# Editing a minibinder against an Rrf2 family transcriptional regulator

A histidine near the start of a helix sits in the middle of this site on the target, an Rrf2 family transcriptional regulator from Pseudomonadota. Its ring offers a binder both a flat face and a hydrogen-bonding edge.

The target sequence: MRLTTRTNLAMRTLMFCAVNPGRIVRKHEVAEACAASENHLAQVIHLLAQKGFLRTIRGRSGGLMLGRSPEQITVGQVFRDFESVLPFTECFAEGENTCPLVAACRLKCVISDALIAFYAELDRVTLADLVTGNGDLQTLLRVA

The starting minibinder, 65 residues long: GYSQQELENILWDKLQALLRKYGKSQEELVRYVMIAEDYLDAGNEFESEEDVDRYLEEFRRKYLQ

Predicted complex (target, then binder):
């Protein structure tokens, strides 16, 4: 399992919103804080909103805010939703599996169990756990 | 010169312009952006803006008409 650029930016965006509770944040504020392209961030925000982690608010006074409380968002939920678009190996690909060993392949079972354990561990960590009491993070992400 | 992060940000801006030129919808943008993310996640780097431009021409040829 590898943390993708998209998942990393998604987590940074969620943490930014979590350290600015009750405030509608602007895309450009997040982009500046993360040293990211607003265009790239827009694609990540679109996915986060589609999955219910963010709400986007239209209009001149609009922006983004968390779609759920930070205590109700786990790291595992975000990773699962963002990493589920790509199969880990050919064995997990959508459609037909072309591996000639599929009928006897114990490796698929071992990898599946490891992925379950990986996500189970991440499900123990909420977005709130990442930001609550983390004064250094709050200082870095709360724009003066 | 440009840092790797600055070159990546140039990539994202130019890629969006390219995809808009080819009339891609917001949902389609997400899929095409993922291809470029995968390229970077494989450990590939750019040394210059010219490298970004070469990548985008190859991208156009492979994935756009």
């Amino acid at each position: 399992m590898r943390l993708t650029t998209r998942t990393n930016l998604a987590m940074r965006t969620l943490m930014f919103c979590a350290v600015n509770p009750g405030r509608i944040v602007r895309k450009h504020e997040v982009a500046e804080a993360c040293a990211a392209s607003e265009n790239h961030l827009a694609q990540v925000i679109h996915l986060l909103a589609q999955k219910g982690f963010l709400r986007t608010i239209r209009g001149r006074s609009g922006g983004l805010m968390l779609g759920r409380s930070p205590e109700q968002i786990t790291v595992g939920q975000v990773f699962r939703d963002f990493e589920s678009v790509l199969p880990f190996t050919e064995c997990f690909a959508e459609g037909e599996n072309t591996c000639p060993l599929v009928a006897a392949c114990r490796l698929k079972c071992v990898i599946s169990d490891a992925l379950i354990a990986f996500y189970a561990e991440l499900d123990r960590v909420t977005l709130a756990d990442l930001v609550t009491g983390n004064g250094d993070l709050q200082t870095l992400l709360r724009v003066a | 010169g440009y840092s790797q992060q600055e070159l990546e940000n140039i990539l994202w801006d130019k890629l969006q312009a390219l995809l808009r030129k080819y009339g891609k919808s917001q949902e389609e943008l997400v899929r095409y952006v993922m291809i470029a993310e995968d390229y970077l996640d494989a450990g590939n780097e750019f040394e210059s803006e010219e490298d970004v431009d070469r990548y985008l021409e190859e991208f156009r040829r492979k994935y756009l008409q």

That histidine is H40. The binder's first helix runs past target residues A35 to H40, while its second reaches from target H46 and L47 across to T4, T5 and R6. Each round makes one edit to the parent sequence, the best binder so far. All structures here are computed, and the outcomes come from evaluating their interfaces, with nothing measured experimentally.

1. W to L at position 12 is predicted to weaken binding greatly. The tryptophan, on the first helix, rests against target S37 and H40 and hydrogen-bonds to the histidine. Leucine has neither a ring nor a donor, and the binder can no longer be placed reliably. W12 stays.

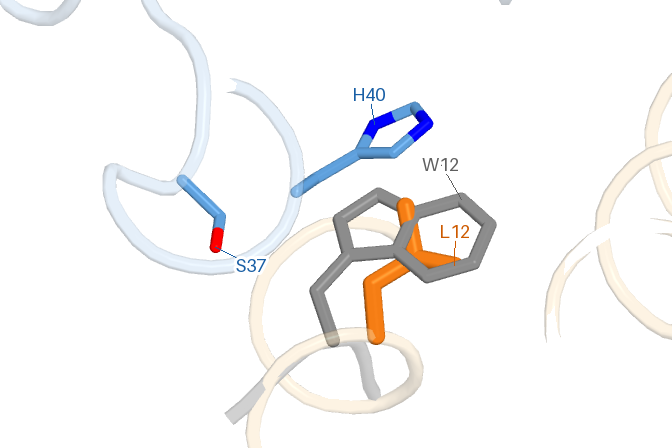
W to L at position 12, with the old side chain gray, the new one orange, and target S37 and H40 blue. Only one of the repeated predictions is pictured each time, with dashes for its possible hydrogen bonds; the text counts only contacts that most of the models share.

2. With L to I at position 29, computed binding goes up, and the edit is kept. Either side chain leans on target Q43 from the second helix, but binder Q16 now switches its hydrogen bond from target N39 to Q43. Isoleucine's branching may subtly adjust the local fit.

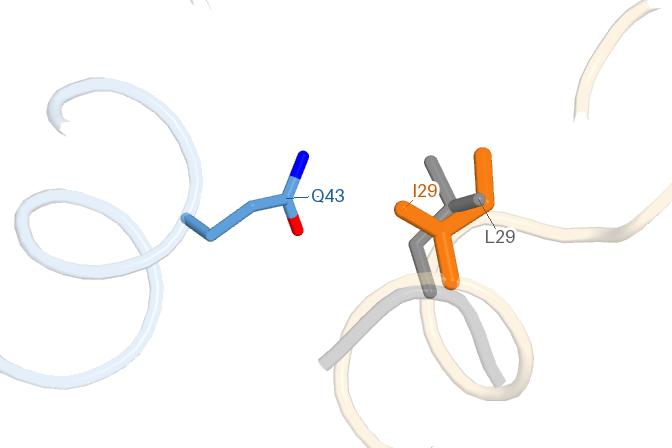
L to I at position 29, beside target Q43.

3. Q to Y at position 16 is predicted to strengthen binding, and joins the parent sequence. Tyrosine gives up the hydrogen bond to target Q43 while staying against N39. Its broad ring plausibly covers that asparagine well enough to outweigh the loss.

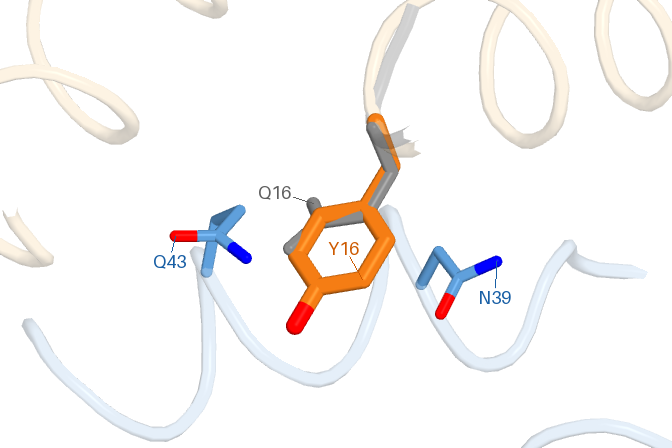
Q to Y at position 16, with target N39 and Q43.

4. E to D at position 27 leaves computed binding about level. Glutamate only grazes target H46, whereas the shorter aspartate hydrogen-bonds to it. At the rim of the interface, that bond may be worth little more than one to water. E27 is retained.

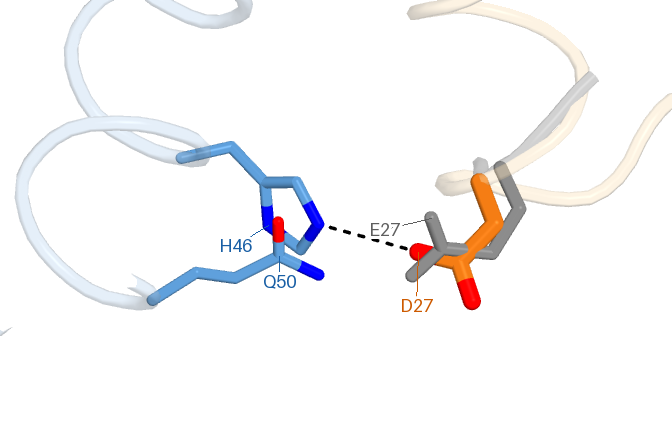
E to D at position 27, near target H46 and Q50.

5. After Q to S at position 26, computed binding goes down. Glutamine reaches from the second helix to hydrogen-bond with target Q43 and lie against H46. Serine seems too short for either job and merely brushes Q43, so the edit is dropped.

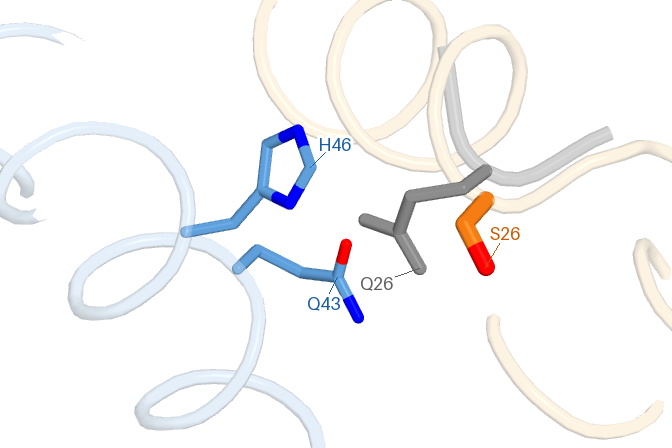
Q to S at position 26, with target Q43 and H46.

6. D to N at position 41 is predicted to weaken binding sharply. The aspartate, on the second helix, sits against target T4 and hydrogen-bonds to T5's backbone and side chain. Asparagine keeps T4 and the T5 backbone, but loses the side-chain bond and a backbone-mediated bond to target R2. A negative charge probably suits this start of a target helix, and D41 stays.

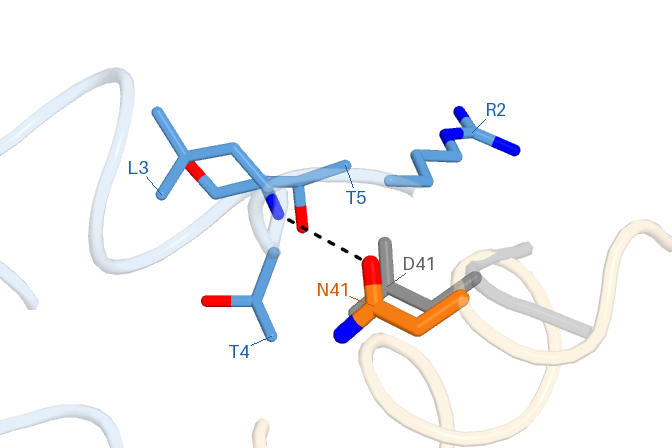
D to N at position 41, with target R2 through T5.

7. With D to Y at position 41, computed binding goes down steeply. No dependable arrangement of the complex emerges, and the edit is discarded. A bulky, neutral ring presumably cannot reproduce aspartate's close polar fit around target T4 and T5.

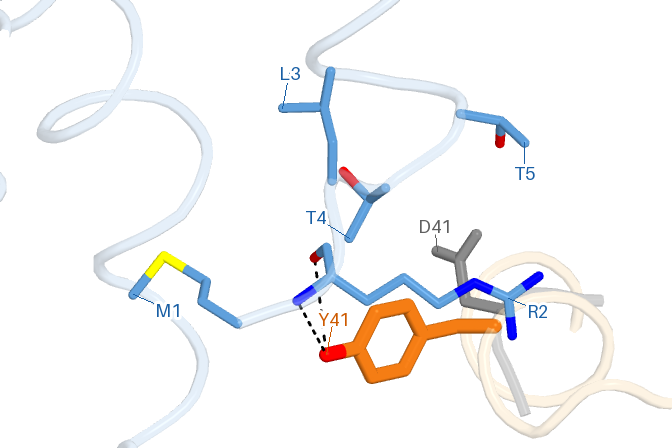
D to Y at position 41, with target M1 through T5.

8. E to I at position 37 is predicted to weaken binding severely. Glutamate links the parts of the site, forming a salt bridge with target R6 and a hydrogen bond with H40. Isoleucine can form neither, and the binder settles differently, with this residue against target I24, I57 and S61. The parent sequence keeps E37.

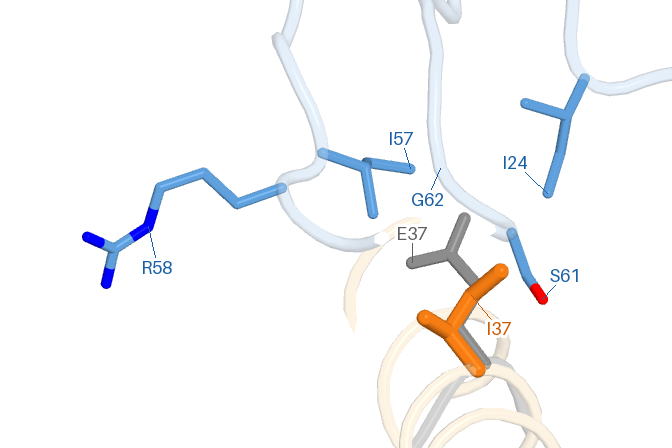
E to I at position 37, with the old binder overlaid on the new placement near target I24, I57 and S61.

9. N to L at position 9 sends computed binding far down. Leucine preserves this first-helix position's contact with target A36 and S37, but loses the hydrogen bonds to the backbone of A35 and S37. The loop appears to need a polar partner, and N9 remains.

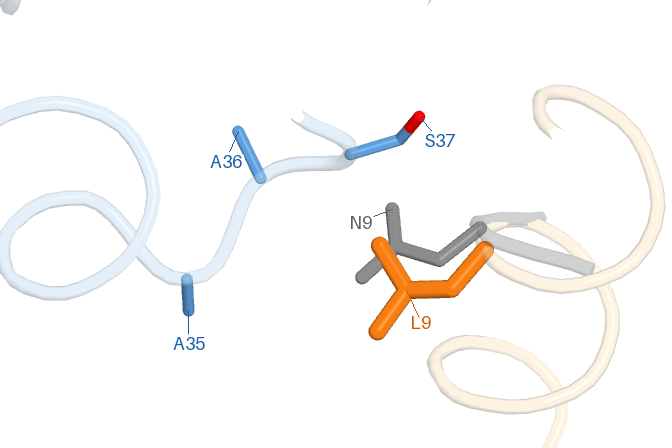
N to L at position 9, beside target A35, A36 and S37.

10. Y to E at position 16 is predicted to weaken binding substantially. Glutamate still touches target N39 and adds a hydrogen bond to Q43, much like the earlier glutamine. As in round 3, the ring seems more valuable than that bond, and a charge near binder D13 may cost more still. Y16 stays.

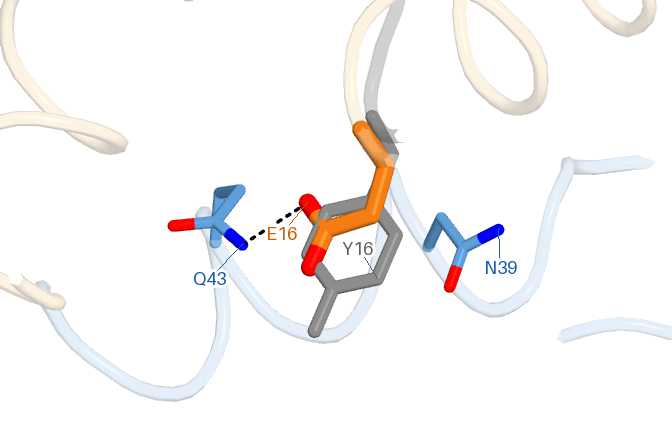
Y to E at position 16, with target N39 and Q43.

11. After Q to E at position 26, computed binding goes down a long way. Although similar in size, glutamate loses the hydrogen bond to target Q43 and the packing against H46. This suggests that the neutral amide, which can donate a hydrogen bond, matters along with reach. The edit is dropped.

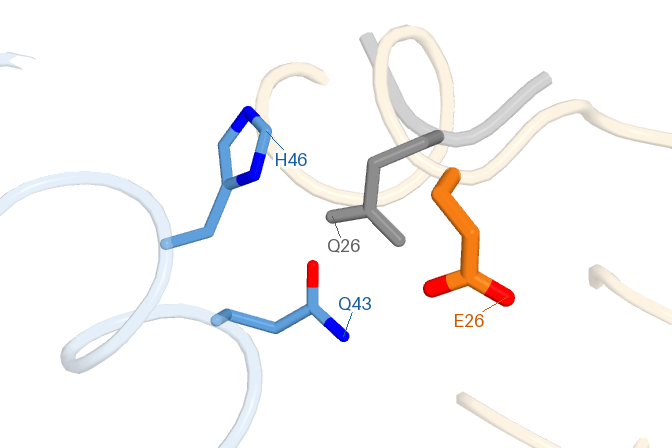
Q to E at position 26, with target Q43 and H46.

12. I to L at position 29, reversing round 2 with Y16 now present, is predicted to weaken binding greatly. Leucine still meets target Q43, but binder M34 loses touch with target L47. These contacts hardly explain so large an effect. I29 is retained.

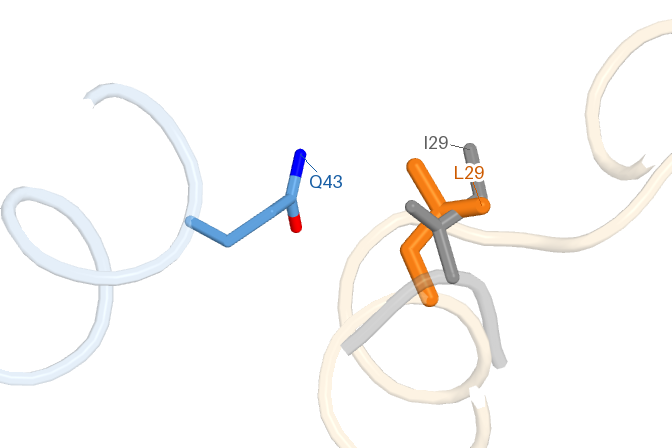
I to L at position 29, beside target Q43.

13. With W to T at position 12, computed binding goes down sharply. As with leucine, the prediction gives no trustworthy placement. Small, branched threonine probably cannot replace tryptophan's surface against target S37 and H40, and the parent sequence stands.

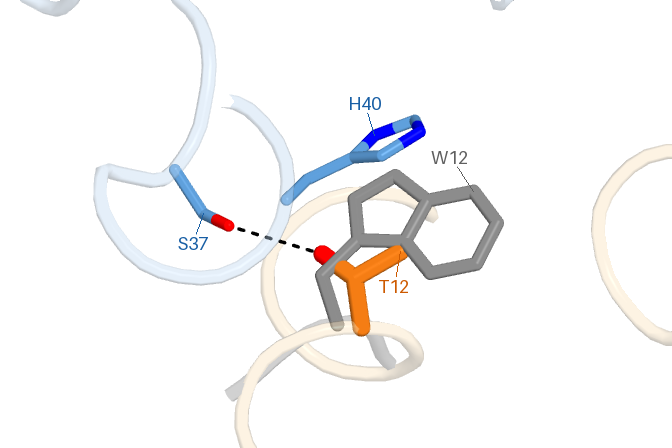
W to T at position 12, with target S37 and H40.

14. V to F at position 33 is predicted to strengthen binding, and is carried forward. From the second helix, valine reaches only target Q43, while phenylalanine extends over N39 and H40 as well. The ring likely fills spare room at the centre of the interface.

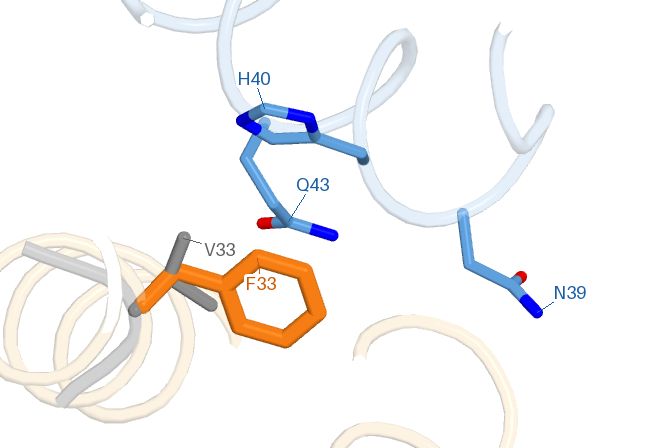
V to F at position 33, with target N39, H40 and Q43.

15. After W to Q at position 12, computed binding goes down. Glutamine keeps the packing and hydrogen bond with target H40 but lets go of S37. Its flat amide may partly imitate tryptophan, though not well enough to replace it in the parent sequence.

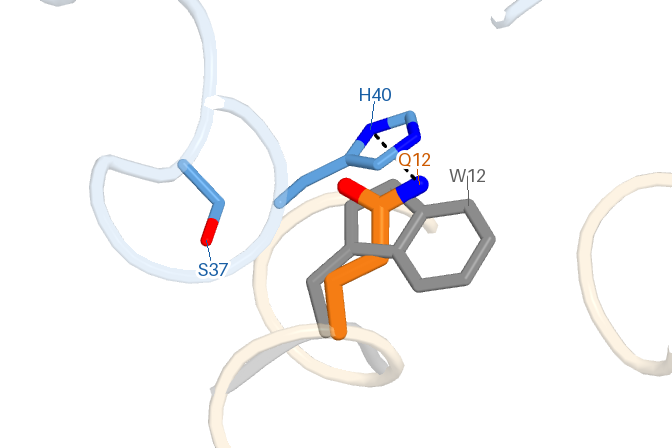
W to Q at position 12, with target S37 and H40.

16. W to F at position 12 leaves computed binding essentially unchanged, so W12 stays. Phenylalanine lies against target H40 without the hydrogen bond or the S37 contact, while binder E27 gains a hydrogen bond to target Q50. An aromatic face on H40 looks like the main requirement, although the new bond may compensate somewhat.

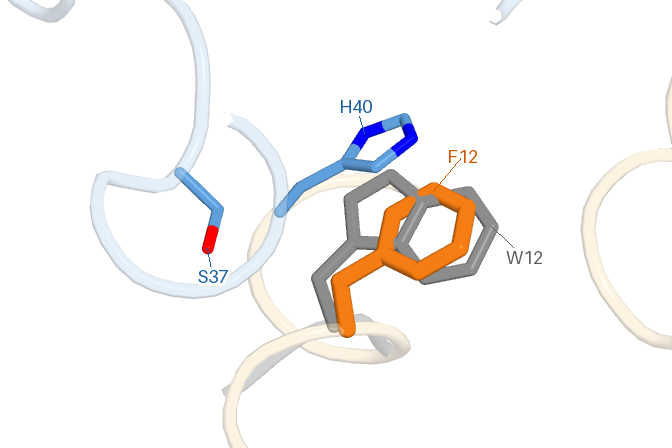
W to F at position 12, with target S37 and H40.

17. F to H at position 33 is predicted to weaken binding drastically. The binder's placement becomes uncertain, and F33 is retained. Histidine is also a ring, but may be too polar for the space phenylalanine occupies against target N39, H40 and Q43.

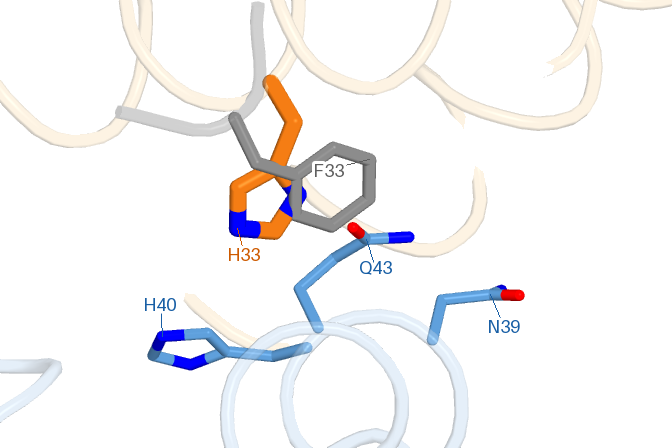
F to H at position 33, with target N39, H40 and Q43.

18. With Q to W at position 26, computed binding goes down heavily, and the edit is set aside. Tryptophan maintains contact with target H46 but loses the hydrogen bond to Q43. Serine and glutamate lose it too, making that bond the likeliest common cause.

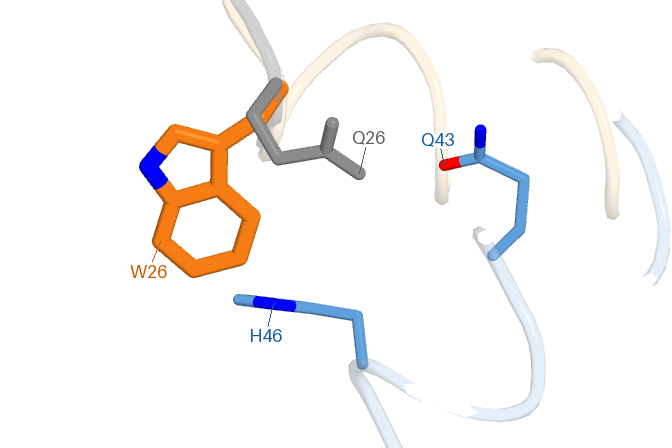
Q to W at position 26, with target Q43 and H46.

The best design combines L to I at position 29, Q to Y at position 16 and V to F at position 33. Its computed binding is far stronger than that of the starting design, and its interface is predicted with confidence.

The final sequence: GYSQQELENILWDKLYALLRKYGKSQEEIVRYFMIAEDYLDAGNEFESEEDVDRYLEEFRRKYLQ

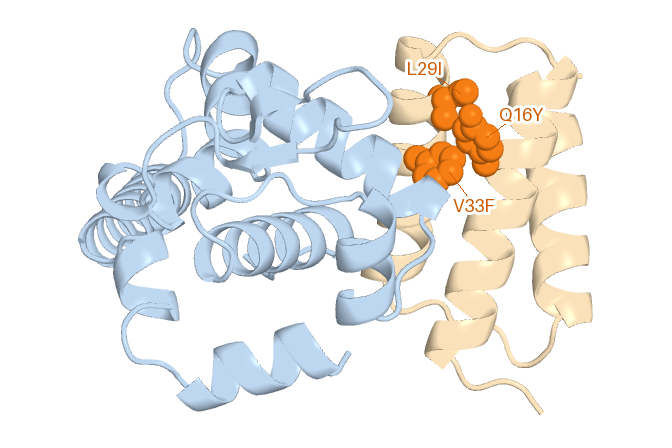
The final complex, with the target pale blue, the binder pale orange and side chains that differ from the start as orange spheres.

For this target, the predictions favor aromatic side chains around its N39 and H40: tryptophan or phenylalanine at binder position 12, tyrosine at 16 and phenylalanine at 33, with isoleucine at 29 against target Q43. Around that core they favor closely matched polar groups on the binder: the N9 amide for the target's loop backbone, the Q26 amide for target Q43, acidic E37 for target R6 and H40, and acidic D41 for target T5. Binder D13 hydrogen-bonds to target S37 and N39, and binder D38 pairs with target R6, though no round tests either.

The predictions argue against non-aromatic residues at 12 or 16, leucine at 29, histidine at 33 and hydrophobic replacements for the polar anchors. Even swapping an amide and an acid of the same shape, at 26 or 41, is predicted to weaken binding greatly.